# Designing a minibinder against a Listeria cysteine hydrolase

The target is a cysteine hydrolase from Listeria.

Target sequence: MTDLTKKQFDNAALVVIDLQAGIFNYGGPEGLSPYSIEEVVKRNEALGKAFLKQNLPVVLITVSRPQFSKEEEVAFTALVPELAALTGDDKVELFTKYEPSAMSIDALRKWLAAEGIQTIFLTGVITSLGVAKTAIDAHEAGFNLVIATDAMSSRTKEDHDEYVEKHFPNYATLATTNEILKLL

Starting binder sequence: DEEEEEDARQARRYKAAYARLRRRIVRKIEDGDDDDDSEFDLPFLRSFLNYIEYAIEYFRERLEEYRRQ

Co-folded model of the target and the binder:
């Protein structure tokens, strides 16, 4: 049961963390848990399409490393095809981070302020790493935060569940992909 | 209709582009990586190949979906 309300879509943006080539296989042979990377990507495709249909922005975040050559960065940051397909829409914004938190991106913070964004719907991978760091930083920056609990995943179910059960509820509204889609 | 046919043409172009990239990456793996400082070491190339194969399958499925409509 979610506390999500329609009001939280006022001035909202979907922020998708690191659904990219270089991170796609982070879970190794066993994959991500509790949700596979494919499940997470499919849910993010659905959320992205729904936000764009409602004329709400979608922010796609990639991670890179400062030591990468240009060719290495392009390969590493290549979006999964489901999300790359959305980039033709002018409500889709792309930013690259070089630290775990997307809030480290000065241009993103400026864009969020310029667009009057008040609520961030947060998704992507890895729940206990880049997602978690972005979540707490966005909360501390004053954003309302909605965590799409099944549109993110981690290396282990234990890591994921720790954040969903013990950390995120202290400062965010939790909802599933279907609960979010239902209210859009 | 014309929009669906254009979407199918784009999917074919992307699938072909990923197939060409796959051949390049396979060749790099077969030739070995002789640059110890590159992030494009063999583990990365193998991981990237898995991503490429996922992308090819995504576009293959989109093309089948278009044909069923």
């Amino acid at each position: 049961m979610t506390d999500l309300t329609k009001k939280q879509f006022d001035n909202a943006a979907l922020v998708v963390i690191d659904l990219q080539a270089g991170i796609f296989n982070y879970g190794g042979p066993e994959g991500l848990s509790p949700y596979s990377i494919e499940e997470v990507v499919k849910r993010n495709e659905a959320l992205g399409k729904a936000f764009l249909k409602q004329n709400l922005p979608v922010v796609l975040i990639t991670v890179s490393r400062p030591q990468f050559s240009k060719e290495e960065e392009v390969a590493f940051t290549a979006l999964v095809p489901e999300l790359a397909a959305l980039t033709g829409d002018d409500k889709v914004e792309l930013f690259t981070k070089y630290e775990p938190s997307a809030m480290s991106i000065d241009a993103l913070r400026k864009w969020l302020a310029a667009e009057g964004i008040q609520t961030i719907f947060l998704t992507g991978v890895i729940t206990s790493l880049g997602v978690a760091k972005t979540a707490i930083d966005a909360h501390e920056a004053g954003f309302n935060l909605v965590i799409a609990t099944d549109a993110m995943s981690s290396r282990t179910k234990e890591d994921h569940d720790e954040y969903v059960e013990k950390h995120f509820p202290n400062y965010a509204t939790l909802a599933t992909t279907n609960e979010i889609l239902k209210l859009l | 209709d014309e929009e669906e046919e254009e979407d199918a043409r784009q999917a074919r172009r992307y699938k072909a582009a990923y197939a060409r990239l796959r051949r390049r990456i396979v060749r790099k793996i077969e030739d070995g990586d002789d640059d110890d400082d590159s992030e494009f070491d063999l583990p990365f190339l193998r991981s990237f190949l898995n991503y490429i194969e996922y992308a090819i399958e995504y576009f293959r499925e989109r093309l089948e979906e278009y044909r069923r409509q």

Nothing here is measured experimentally: all structures and binding effects are computational predictions.

Trial 1. The binder changes are Glu39 to Leu and Ile52 to Leu. Glu39, in a loop, forms a salt bridge with the target's Arg65, lies against Phe68 and makes a backbone hydrogen bond to Glu72; Ile52, in the second helix, has no lasting contact. One would expect this variant to bind more tightly than the starting design, and it becomes the parent, the design on which further changes are made. Leu39 rests on the target's Glu72, while Leu52 makes no regular contact. The salt bridge appears dispensable, and removing a negative charge near Glu72 may help.

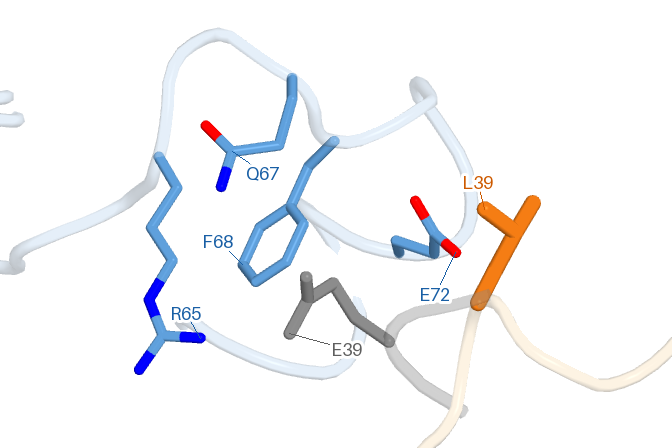
Glu39 to Leu beside the target's Arg65, Gln67, Phe68 and Glu72, with the old side chain gray, the new one orange and target residues blue. The close-ups each come from a single predicted structure, whose polar contacts are dashed; the discussion ignores those that don't recur across predictions.

Trial 2. In the binder's second helix, Tyr51 changes to Lys and Tyr54 to Met. Tyr51 lies against the target's Ala21, Phe24 and Ala78 through Val80, and hydrogen-bonds to the Leu79 backbone. Tyr54 touches the target's Phe24, Glu38, Pro81 and Glu82, hydrogen-bonding to the last. The pair seems strongly unfavorable to predicted binding, and the parent stays. No reliable binding arrangement emerges. Lysine may bring charge into a nonpolar patch, and methionine cannot replace the bond to Glu82.

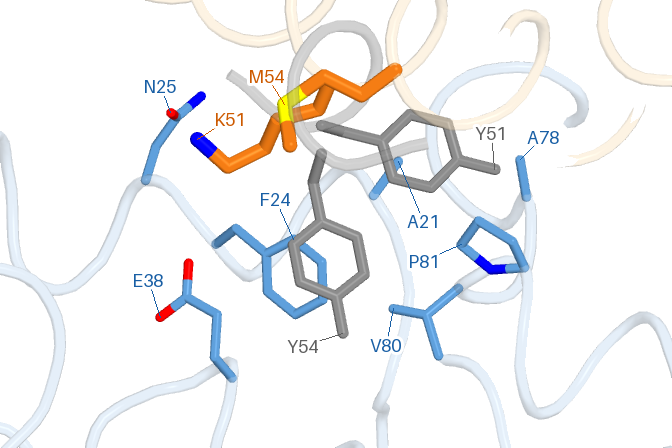
Tyr51 to Lys and Tyr54 to Met, with target residues including Ala21, Phe24, Val80 and Pro81.

Trial 3. The binder's Asp7 changes to Leu and Asn50 to Gly. Asp7, in the first helix, has no stable contact; Asn50, in the second, leans on the target's Asn25. With these changes, predicted binding should strengthen, and both are carried forward. Leu7 stays clear of the target, and Gly50 only grazes its Phe24. These contacts do not explain the gain.

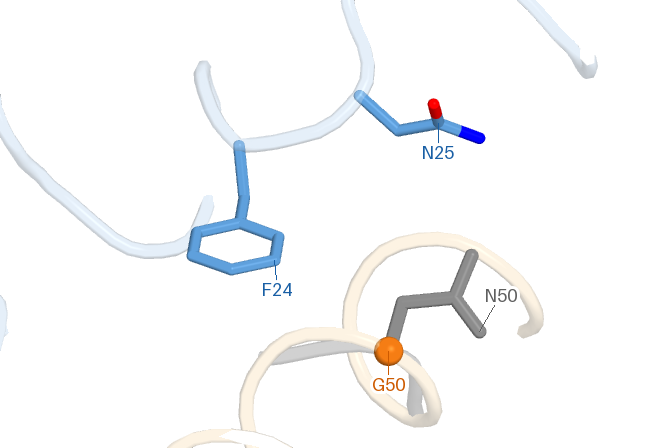
Asn50 to Gly near the target's Phe24 and Asn25.

Trial 4. The binder's Leu39 changes to Pro and Phe48 to Ile. Leu39 now touches the target's Gln67 and Phe68, with a backbone hydrogen bond to Glu72; Phe48, in the second helix, covers Ala21, Gly22, Ala75 and Phe76. The pair improves predicted binding and gives the next parent. Pro39 meets the target's Phe68, and Ile48 keeps all the old partners except Ala21. The binder shifts: its Tyr51 loses the target's Leu79, but its Tyr14 hydrogen-bonds to that backbone and its Gln10 to Ala84 and Thr87. A stiffer loop or a smaller side chain may permit this new seating.

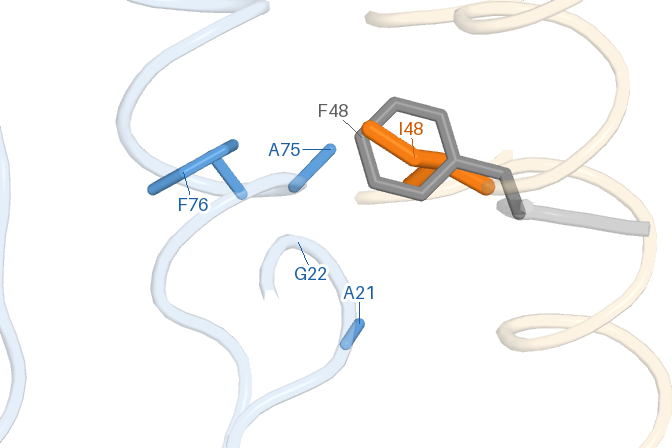
Phe48 to Ile among the target's Ala21, Gly22, Ala75 and Phe76.

Trial 5. In the binder's first helix, Arg20 changes to Tyr and Arg27 to Lys. Arg20 rests against the target's Glu71, and Arg27 forms a salt bridge with it. The affinity prediction is a decline from the parent, which is retained. Tyr20 lies on the target's Glu71 and Glu72, Lys27 finds no regular partner, and the binder's Ser38 loses its hydrogen bond to Glu72. Weaker pairing with this acidic patch is a plausible cause.

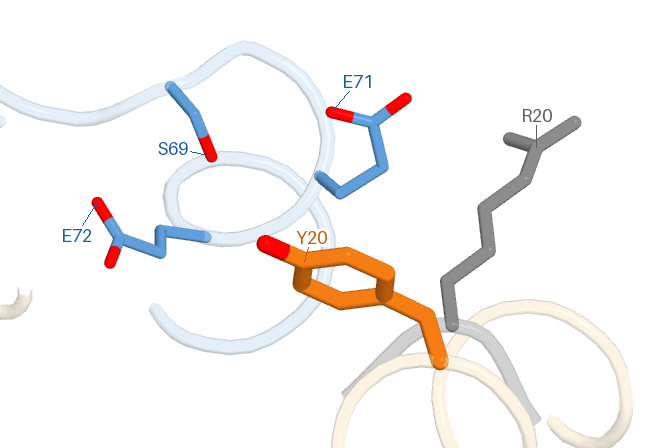
Arg20 to Tyr beside the target's Ser69, Glu71 and Glu72.

Trial 6. The binder's Arg27 changes to Gln and Phe59 to Ile. Arg27 pairs with the target's Glu71, while Phe59, in the second helix, covers Pro81, Ala84 and Ala85. According to the structural model, binding decreases sharply, so neither change is kept. Gln27 makes no lasting contact, Ile59 only brushes the target's Ala84, and the binder's Gln10 loses both hydrogen bonds. The binder's Glu3 also approaches the like-charged Asp89 of the target. These effects may add up, but the two changes cannot be separated.

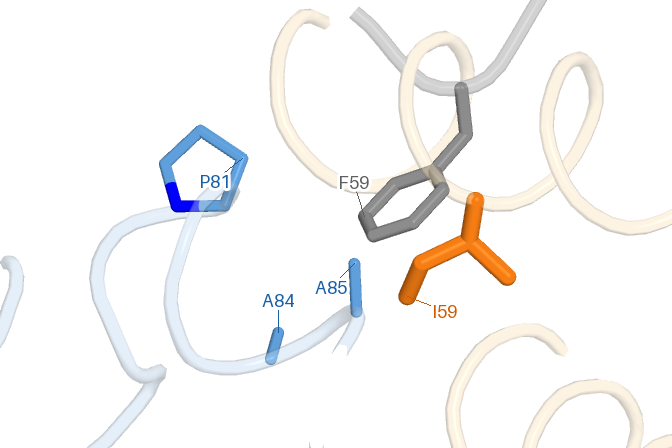
Phe59 to Ile near the target's Pro81, Ala84 and Ala85.

Trial 7. The binder's Glu6 changes to Ser and Phe59 to Tyr. Glu6, in the first helix, skims the target's Thr87 and Gly88; Phe59 sits on Pro81, Ala84 and Ala85. One would expect this variant to bind about as tightly as the parent, which remains in place. Ser6 has no regular contact. Tyr59 lies on the target's Pro81 and Ala85 and hydrogen-bonds to their backbones. Such bonds may merely replace bonds to water.

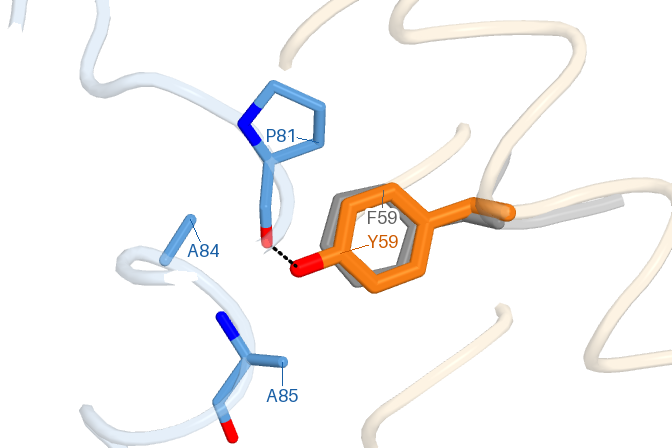
Phe59 to Tyr with the target's Pro81, Ala84 and Ala85.

Trial 8. The binder's Arg24 changes to Tyr and Ser47 to Asn. Arg24, in the first helix, forms a salt bridge with the target's Glu72; Ser47, in the second, hydrogen-bonds to Asn25. The pair seems largely inconsequential for predicted binding and is not adopted. Tyr24 hydrogen-bonds to the target's Ser69 and Glu72 and also touches Glu71, while Asn47 rests on Phe24. The new interactions probably offset those lost.

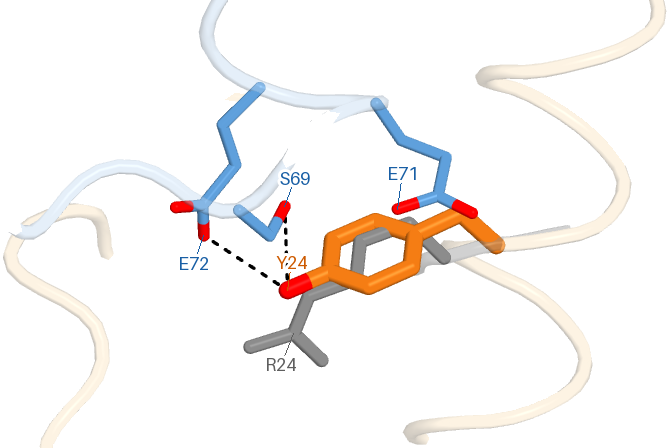
Arg24 to Tyr beside the target's Ser69, Glu71 and Glu72.

Trial 9. The binder's Ser38 changes to His and Phe59 to Val. Ser38, in the loop, hydrogen-bonds to the target's Glu72, and Phe59 covers Pro81, Ala84 and Ala85. Modelled binding should persist roughly unchanged, and the parent stands. His38 keeps the hydrogen bond and adds contact with the target's Phe68, whereas Val59 scarcely reaches Pro81. Either histidine compensates or the ring at 59 is not essential, so the smaller side chain there may not by itself explain trial 6.

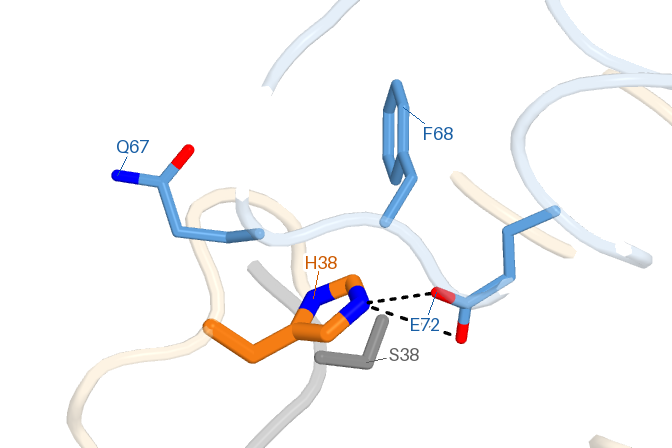
Ser38 to His near the target's Gln67, Phe68 and Glu72.

Trial 10. The binder's Glu6 changes to Arg and Tyr51 to Gly. Glu6 lightly touches the target's Thr87 and Gly88; Tyr51 lies against Ala21, Phe24, Val80 and Pro81. Together the changes improve predicted binding, and both enter the parent. Arg6 has no stable partner, and Gly51 only grazes the target's Ala21, Phe24 and Asn25. Elsewhere, the binder's Tyr14, Phe40 and Phe44 gain the target's Ala78, Gln67 and Phe68, respectively, while a few other contacts lapse. Removing the ring may let the binder settle differently, and arginine may suit the acidic target. Trial 2 therefore does not show that position 51 needs an aromatic residue.

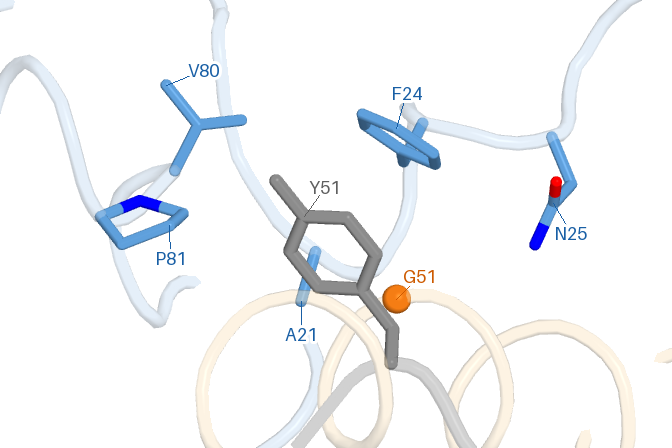
Tyr51 to Gly among the target's Ala21, Phe24, Asn25, Val80 and Pro81.

Trial 11. In the binder's second helix, Tyr54 changes to Ile and Tyr58 to Leu. Both tyrosines lie on the target's Pro81 and Glu82; Tyr54 also touches Phe24 and hydrogen-bonds to Glu82. Predicted affinity falls far below that of the parent, which is kept. The model cannot place this variant with confidence. Shorter, nonpolar side chains probably cover this surface poorly and, as in trial 2, offer Glu82 no polar partner at position 54.

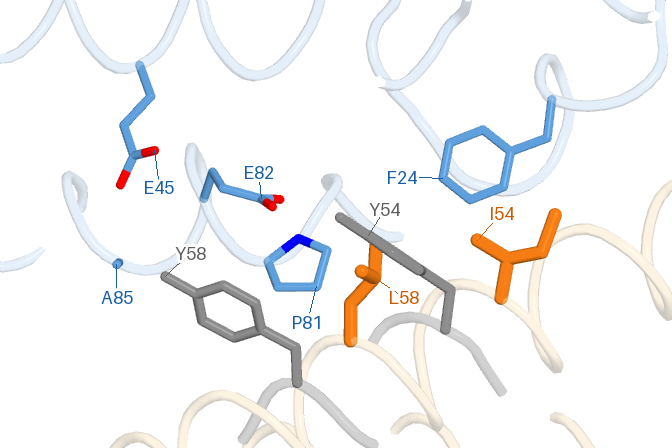
Tyr54 to Ile and Tyr58 to Leu, with target residues including Phe24, Pro81 and Glu82.

Trial 12. The binder's Asp41 changes to Pro and Tyr54 to Arg. Asp41, in the loop, has no lasting contact; Tyr54 touches the target's Phe24 and Pro81 and hydrogen-bonds to Glu82. According to the structural model, binding increases, and this variant becomes the parent. Arg54 still lies on the target's Phe24 and forms a salt bridge with Glu82. Like tyrosine, and unlike methionine or isoleucine, it combines reach with a good hydrogen-bond donor, which may be what matters. Pro41 makes no regular contact but could help by stiffening the loop.

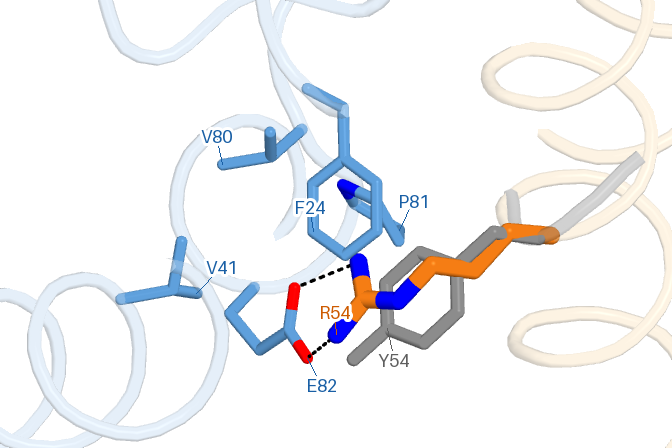
Tyr54 to Arg, with target residues including Phe24, Pro81 and Glu82.

Trial 13. The binder's Arg20 changes to Met and Phe59 to Arg. Arg20 rests on the target's Glu71, and Phe59 on Pro81 and Ala85. One would expect this variant to bind far more weakly than the parent, and it is set aside. No dependable arrangement is found. Possibly both the loss of positive charge beside Glu71 and its introduction over a nonpolar patch are costly.

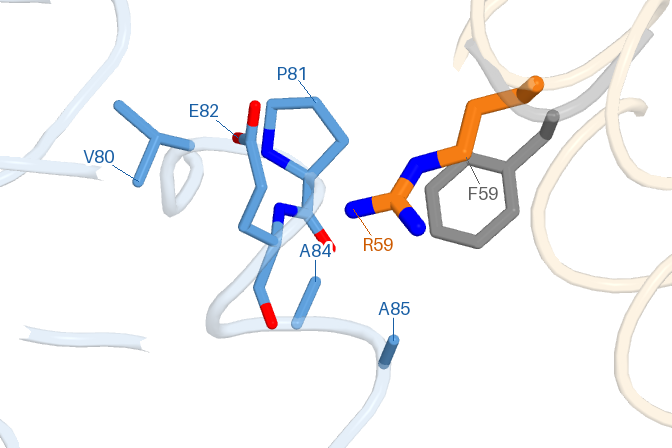
Phe59 to Arg, with the variant laid onto the earlier design's pose, near the target's Pro81, Ala84 and Ala85.

Trial 14. In the binder's second helix, Ala55 changes to Glu and Tyr58 to Trp. Both original residues touch the target's Pro81, and Tyr58 also meets Glu82. The pair seems highly unfavorable to predicted binding, so the parent stays. The binder adopts a different pose, with Glu55 just brushing the target's Val74 and Trp58 lacking any steady partner. The original site may not accommodate the added bulk, or an acid so near Glu82.

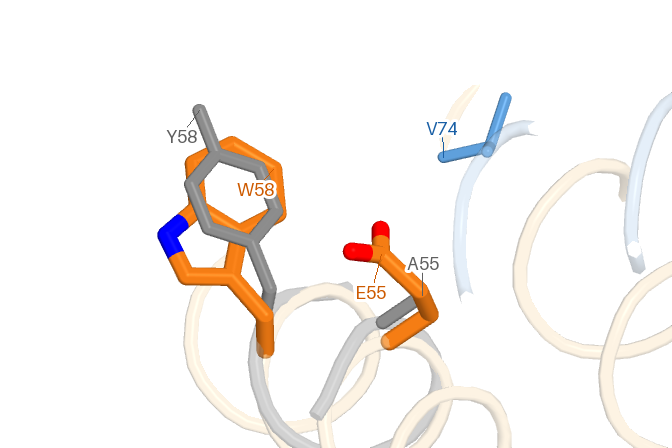
Tyr58 to Trp and Ala55 to Glu, with the old binder laid onto the new pose and the target's Val74 shown.

Trial 15. The binder's Phe40 changes to Tyr and Ile48 to Phe. Phe40, in the loop, lies against the target's Gln67 and Phe68; Ile48 sits on Gly22, Ala75 and Phe76. Modelled binding should weaken greatly, and neither change is kept. The variant cannot be positioned reliably. Earlier parents accommodated Phe48, so perhaps it no longer fits the shifted interface, or the new hydroxyl at 40 is poorly tolerated.

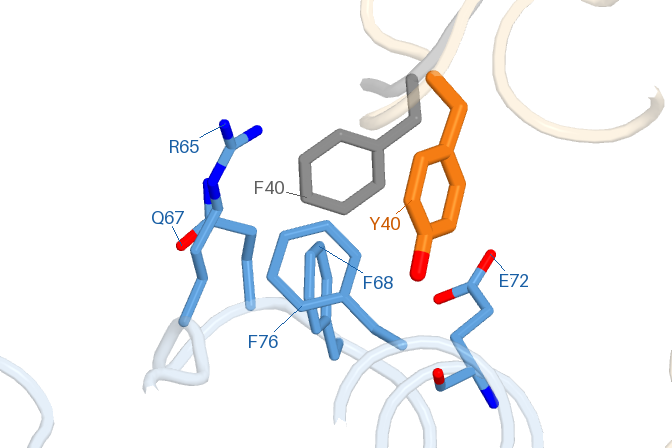
Phe40 to Tyr, with target residues including Gln67, Phe68, Glu72 and Phe76.

The best design comes from trial 12 and carries the changes of trials 1, 3, 4, 10 and 12. It is predicted to bind far better than the starting design, with a confidently modelled interface.

Final binder sequence: DEEEERLARQARRYKAAYARLRRRIVRKIEDGDDDDDSPFPLPFLRSILGGLERAIEYFRERLEEYRRQ

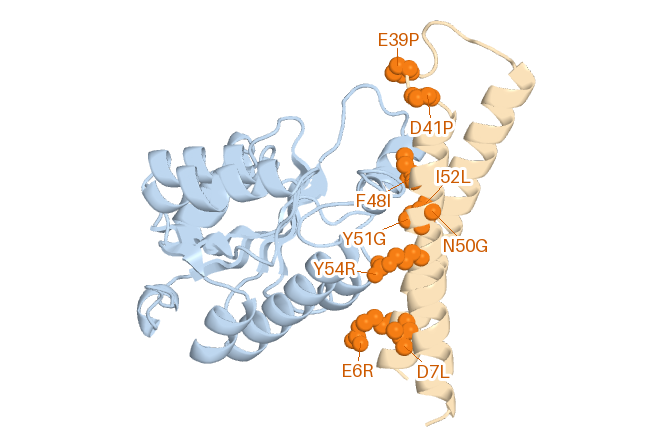
The whole final complex, with the target pale blue, the binder pale orange and side chains that differ from the start as orange spheres.

Because the changes came in pairs, lessons about single positions are inferences. The predictions favor a nonpolar center, with the binder's Leu21, Phe44, Ile48 and Leu52 covering the target's Ala21, Gly22, Ala75 and Phe76, and the binder's Pro39 and Phe40 against Gln67 and Phe68. Around the target's Pro81, they favor a small residue at binder position 55, tyrosine at 58 and an uncharged residue at 59, where phenylalanine or tyrosine gives good coverage. Glycine is accommodated at binder positions 50 and 51.

At the acidic edges, the predictions favor long hydrogen-bond donors: binder Arg54 for the target's Glu82, Arg20 near Glu71, and arginine or tyrosine at 24 for Glu72. The binder's Ser38 also bonds to Glu72, while its Gln10 and Tyr14 hold the target backbone at Ala84 and Leu79. Arg27 seems worth keeping, although it has no steady contact in the final model. The predictions argue against purely nonpolar residues at binder position 54, charges at 51, 55 or 59, and added bulk at 40, 48 or 58.